# Tuning a minibinder against an AraC family regulator

The target, an AraC family transcriptional regulator from Xanthobacteraceae (possibly just one domain): MTAKKQHDDKKVKLAQEWIENNFSSNFLLEELADKLGLSLRSLRRRFKEATGETPMQYLQDVRLETAKQLLTSDVLSIDQVGYRVGYDDRSYFSRLFKQRTKLSPGEFRKAAMKNEQGA

The starting binder: MDEEYELSPEAQALADLARENGVEVYPNSSKNPNVVSGEASKESLERLVENAPAYGFELSEEYLDDLPPNEFVFKDKDGNRIRVYVLLA

Structure prediction before any mutation:
């Protein structure tokens, strides 16, 4: 359990759980808000108040952390990693990953493999 | 070998409008014909969002202020959804 779930807004907790269990799909935030009986504006506001970040920031955090884990494996191509975590555009995934981590996905994998080989 | 996929007519129209407003639209690297991706200054992205209604595109998700990236959806008059990924430069 993260500190971001230590709040008392039940609908935001449900939203966080939904995101954590569905991060690989391209759902619309409007659809999640509907499931919770909220407008999109209300979901965004309450989510930010409860967690300190927007639902999209939370989704991206979950996706990118999962991508890091997958990149330490030799099994999936860079494109497959992006697709697995919910990005269906290769160019966008690679650029977003580099912007957030300072390394391209390929560079990140290369660095992780050097550590595994006992460099 | 980079694969480039065709856009739907409605996504192509949005991509053309985005280019007219200063968005650098990437070659489509998604199998989904309703995905447009690119990069832009904040000013160019704001122009696109401002001008889109005149061309029949209604924003479904709010423009995200947090950098980076911006991800949102436009709907056309027929209800087709075009997902847009724009990395702010």
């Amino acid at each position: 359990m993260t500190a971001k779930k230590q709040h008392d807004d039940k609908k935001v907790k449900l939203a966080q759980e939904w995101i954590e269990n569905n991060f690989s799909s391209n759902f619309l935030l409007e659809e999640l808000a509907d499931k919770l009986g909220l407008s999109l504006r209300s979901l965004r506001r309450r989510f930010k108040e409860a967690t300190g970040e927007t639902p999209m920031q939370y989704l991206q955090d979950v996706r990118l952390e999962t991508a890091k884990q997958l990149l330490t494996s030799d099994v999936l191509s860079i494109d497959q990693v992006g697709y697995r975590v919910g990005y269906d555009d290769r160019s966008y995934f690679s650029r977003l990953f580099k912007q957030r981590t300072k390394l391209s996905p390929g560079e990140f994998r290369k660095a992780a493999m050097k550590n595994e080989q006992g460099a | 070998m980079d694969e480039e996929y065709e856009l739907s007519p409605e996504a192509q129209a949005l991509a053309d409008l985005a280019r007219e407003n200063g968005v650098e639209v990437y070659p489509n690297s998604s199998k989904n014909p309703n995905v447009v991706s690119g990069e832009a200054s904040k000013e160019s992205l704001e122009r696109l969002v401002e001008n889109a209604p005149a061309y029949g595109f209604e924003l479904s998700e709010e423009y995200l202020d947090d950098l980076p990236p911006n991800e949102f959806v436009f709907k056309d008059k027929d209800g087709n959804r075009i997902r847009v990924y724009v990395l702010l430069a």

The target's site spans a hydrophobic patch around L28 and L29, basic R41 and R44, and a face running from M56 and Q60 across the acidic D88–D89 loop to helical Y92 and R95. All structures and binding effects here are computed, so experiments could disagree. Each variant is compared with the parent, the best design so far.

## 1. E62D/R81L

If E62D/R81L is introduced, predicted binding stays about the same. The shorter aspartate gives up a salt bridge to target R44, and leucine only grazes target L28, where arginine rested. Neither contact seems critical, and the parent stays.

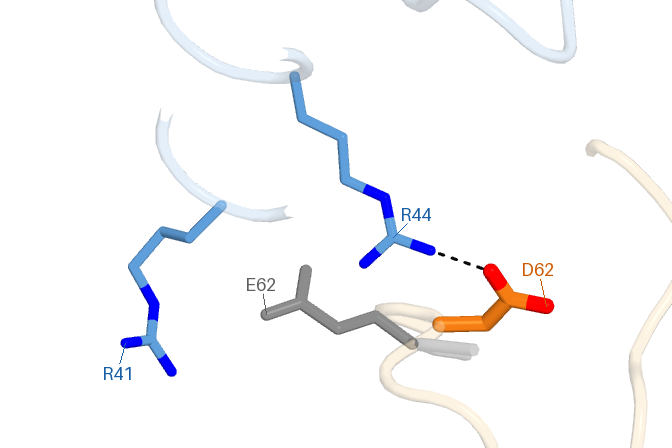
E62D near target R41 and R44, with the old side chain gray, the new one orange and target residues blue. Here and below, any dashes link polar atoms that lie close in one sampled model; only those that persist from model to model count as bonds in the text.

## 2. E3L/E71M

E3L/E71M is predicted to weaken binding, and the complex becomes uncertain. Binder E3 has no lasting contact, whereas E71 hydrogen-bonds to target Q60 and Y92. Methionine cannot replace those bonds, making it the likelier culprit.

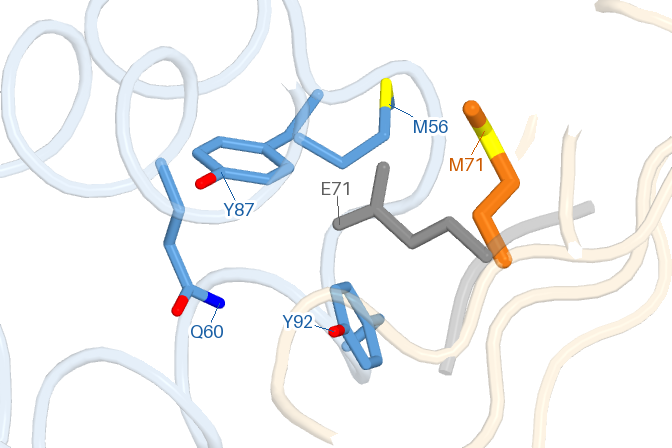
E71M with target M56, Q60, Y87 and Y92.

## 3. Y26N/R83Y

For Y26N/R83Y, the computed call is unfavorable, with no reliable docking. Binder Y26 lies against target S91 and R95, while R83 only skims the target. Losing the broad aromatic face may be what hurts.

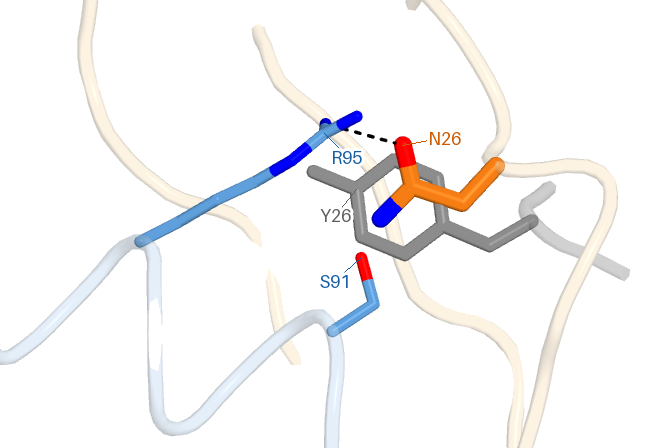
Y26N beside target S91 and R95.

## 4. Y26W/R81Y

With Y26W/R81Y in the binder, predicted binding improves. Tryptophan keeps target S91 and R95 and also reaches Y92, while binder Y81 lets go of target L28. The larger ring plausibly covers more of the helix, though its effect is not isolated. Both changes carry forward.

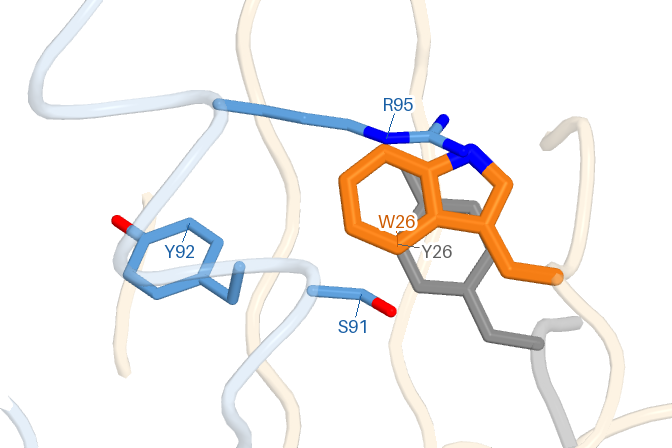
Y26W beside target S91, Y92 and R95.

## 5. E61Y/N70F/L87V

E61Y/N70F/L87V weakens modelled binding. Binder Y61 adds contact with target L40 but loses glutamate's hydrogen bond to the L29 backbone. Binder V87 meets target Y92 instead of R95, L96 and Q99, and F70 only brushes Y92. The lost bond and shorter reach could both matter.

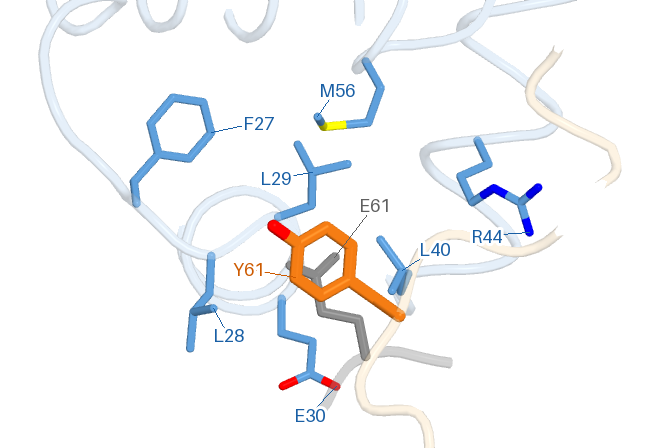
E61Y among target F27, L28, L29, E30, L40, R44 and M56.

## 6. S37K/E61P

The prediction for S37K/E61P is strongly unfavorable, with no dependable placement. Binder S37 hydrogen-bonds to target D89, and lysine may be too long there despite its complementary charge. Proline also removes the carboxylate that binds the target L29 backbone.

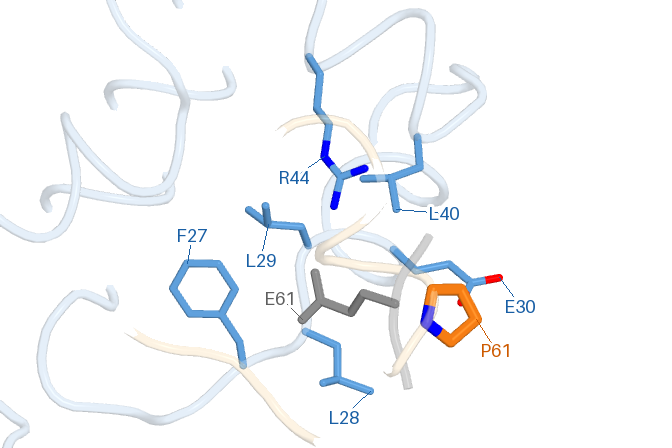
E61P overlaid on the parent's pose, near target L28, L29, E30 and L40.

## 7. S30H/E71L/Y85F

If S30H/E71L/Y85F goes in, predicted binding falls sharply and the docking is uncertain. In this parent, E71 hydrogen-bonds to target Q60, Y87 and Y92 and forms a salt bridge with R63, while binder Y85 bonds to target D88. Leucine and phenylalanine lack the necessary polar groups, and histidine may crowd target D89, which binder S30 touches.

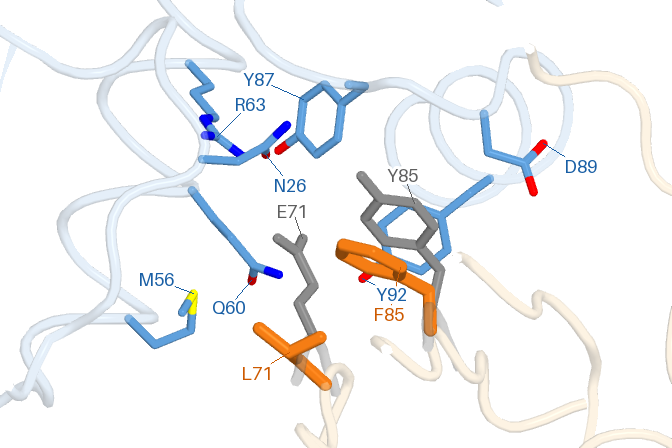
Y85F and E71L with target Q60, R63, Y87, D89 and Y92.

## 8. E62Y/L64F

E62Y/L64F is expected to weaken binding. Tyrosine settles against target R44, but phenylalanine loses leucine's contact with R41. The salt bridge from binder E71 to target R63 also disappears, so the cost may extend beyond the changed loop positions.

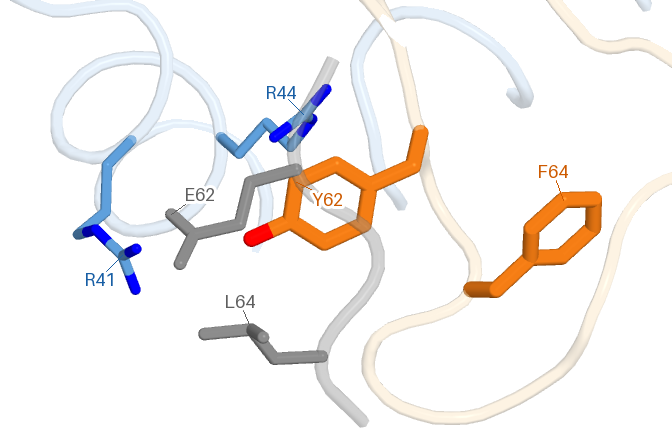
E62Y and L64F near target R41 and R44, with the old binder overlaid on the new pose.

## 9. W26Y/S30N/V35R

W26Y/S30N/V35R comes out strongly unfavorable in the prediction, without a trustworthy complex. Tyrosine at binder position 26 docks in the starting design, so suspicion falls more on the other changes. Binder S30 and V35 both touch target D89, where longer side chains may not fit.

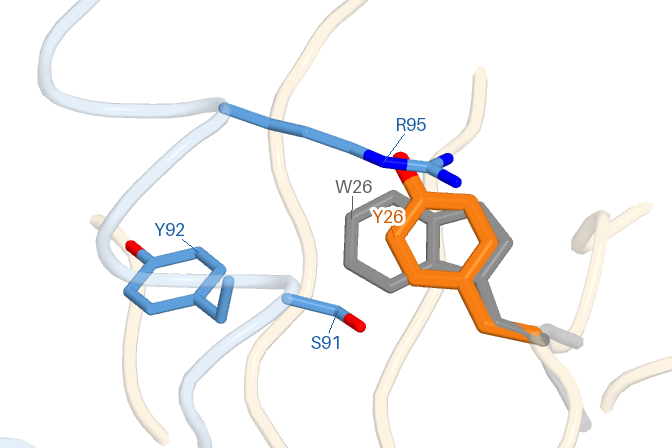
W26Y overlaid on the parent's pose, beside target S91, Y92 and R95.

## 10. W26F/E71Q/L88P

Introducing W26F/E71Q/L88P makes predicted binding much weaker and leaves the placement unresolved. Phenylalanine offers the target helix less surface, and glutamine cannot form a salt bridge with target R63. Proline could disturb the strand whose backbone bonds to target Q99. Any of these might contribute.

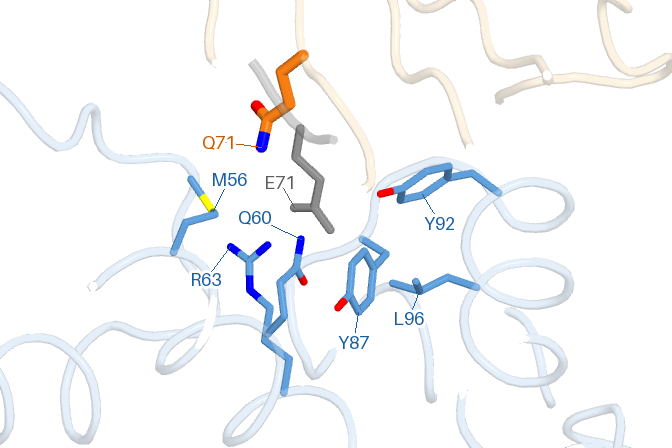
E71Q among target M56, Q60, R63, Y87, Y92 and L96.

## 11. S29K/S30Q/D65A

S29K/S30Q/D65A lowers predicted binding. Glutamine gains a hydrogen bond to target D89, lysine merely skims target R90, and binder position 65 stays clear of the target. The contacts don't explain the decline, although lysine beside arginine could be repulsive.

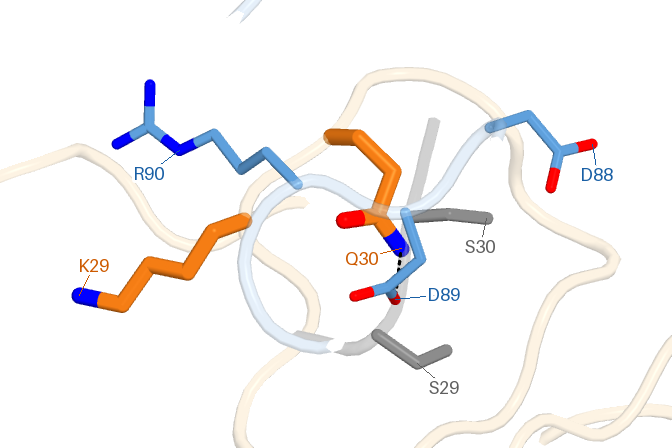
S30Q and S29K near target D88, D89 and R90.

## 12. E62Y/N70I

For E62Y/N70I, the modelled verdict is unfavorable. Tyrosine grazes target R44 and isoleucine grazes target Y92, much as their predecessors do, while binder Y85 loses target Y87. That offers little explanation, though both positions face polar groups that may prefer polar partners.

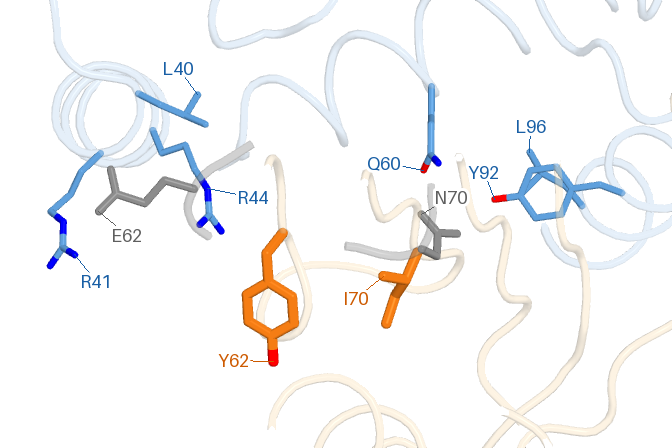
N70I and E62Y with target L40, R41, R44, Q60 and Y92.

## 13. E71Q/Y85F

If E71Q/Y85F is introduced, predicted binding drops steeply and no convincing complex emerges. These conservative swaps remove the charge facing target R63 and the hydroxyl bonding to target D88. Losing both together seems costly, but their shares cannot be separated.

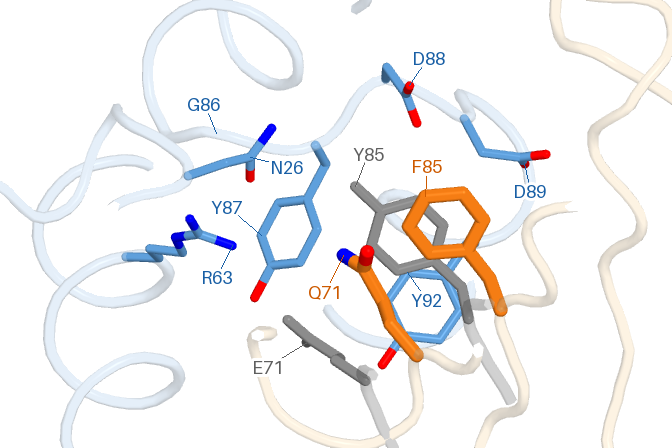
Y85F and E71Q with target R63, Y87, D88, D89 and Y92.

## 14. E71P/V86I

E71P/V86I strengthens predicted binding. Proline abandons glutamate's entire polar network and just brushes target N26, while isoleucine, like valine, skims target Y92. Elsewhere, binder E61, D66 and L67 gain contacts with target E30, R44 and M56, respectively.

Proline may hold the loop in a useful shape, which methionine, leucine and glutamine would not. Glutamate is evidently replaceable here, and both changes carry forward.

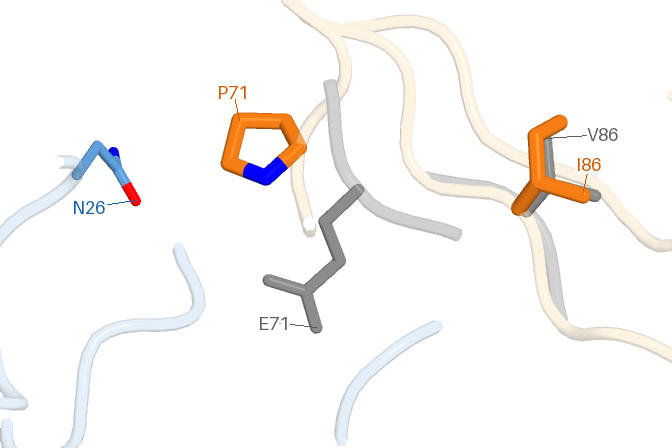
E71P and V86I with target N26, the old binder overlaid on the new pose.

## 15. S29T/E61P

The computed call on S29T/E61P is unfavorable. Threonine keeps serine's hydrogen bonds to target D89 and S91. Proline retains target L40 but loses L28, L29 and E30, including the bonds to their stretch of backbone, so it is the likelier cause. Binder E62 also loses its salt bridge to target R41.

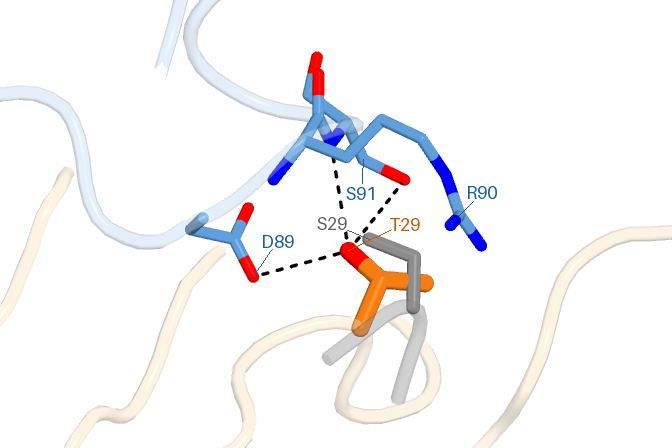
S29T beside target D89, R90 and S91.

## 16. N70D/V73I/R83Q

With N70D/V73I/R83Q, predicted binding improves. Where asparagine bonds only to target Y92, aspartate bonds to Q60, Y87 and Y92, and its backbone to R63. It appears to take over much of binder E71's former role.

Binder Q83 trades a salt bridge with target D88 for a hydrogen bond to target N26, and binder I73 lightly touches target N26 and L28. Binder Y85 loses a bond to target D88. No change is tested alone, and all three carry forward.

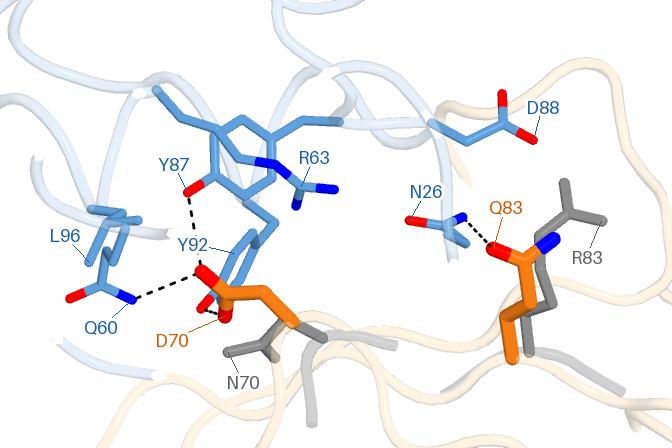
N70D and R83Q with target N26, Q60, R63, Y87, D88 and Y92.

## 17. S29T/A89V

S29T/A89V leaves predicted binding about the same, so the parent stays. Threonine preserves the bonds to target D89 and S91, and binder position 89 remains off the interface. This tolerance supports blaming E61P in variant 15, albeit in a different parent.

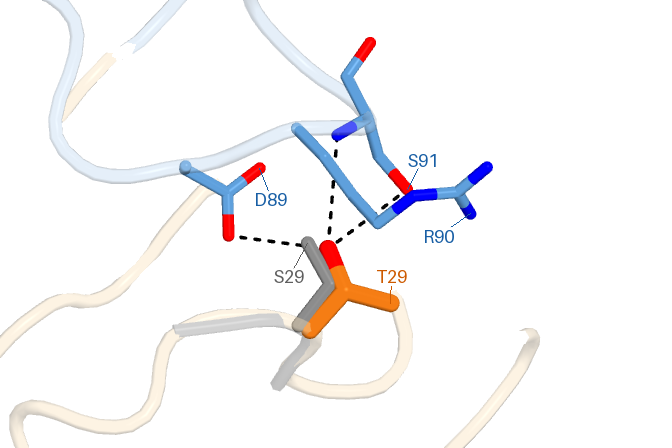
S29T with target D89, R90 and S91.

## The resulting design

Variant 16 is the overall best, with a confidently modelled interface and far better predicted binding than the start. It carries Y26W/N70D/E71P/V73I/R81Y/R83Q/V86I.

Final sequence: MDEEYELSPEAQALADLARENGVEVWPNSSKNPNVVSGEASKESLERLVENAPAYGFELSEEYLDDLPPDPFIFKDKDGNYIQVYILLA

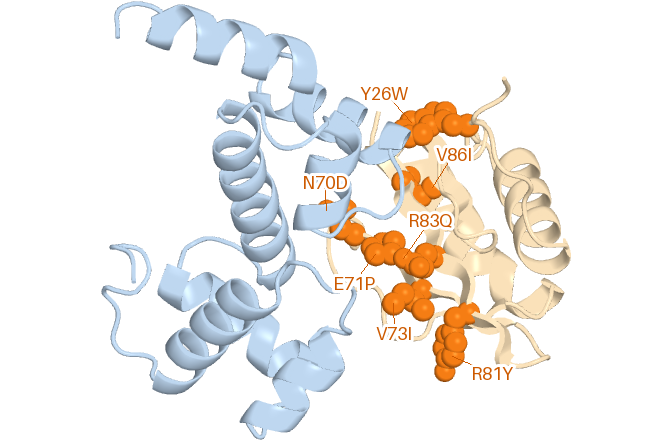
The final complex, target pale blue and binder pale orange, with side chains that differ from the start as orange spheres.

## What this target wants

The predictions favor a large aromatic at binder position 26, against target S91, Y92 and R95, with binder L87 covering the same helix through Q99. Around target D88 and D89, they favor compact binder residues: serine or threonine at 29, serine at 30 and 37, and valine at 35. Binder Y85 lies across this loop and bonds to its backbone.

Target Q60, R63, Y87 and Y92 appear to want a carboxylate nearby, best supplied here by binder D70 beside P71. At the hydrophobic patch, the predictions favor binder E61, which bonds to the target L29 and E30 backbone, with binder E62 and L64 meeting target R41 and R44.

They disfavor longer side chains around target D89, shrinking binder W26, replacing binder E61, tyrosine at binder 62, and hydrophobic residues at binder 70. Since every variant combines changes, these individual preferences remain inferences.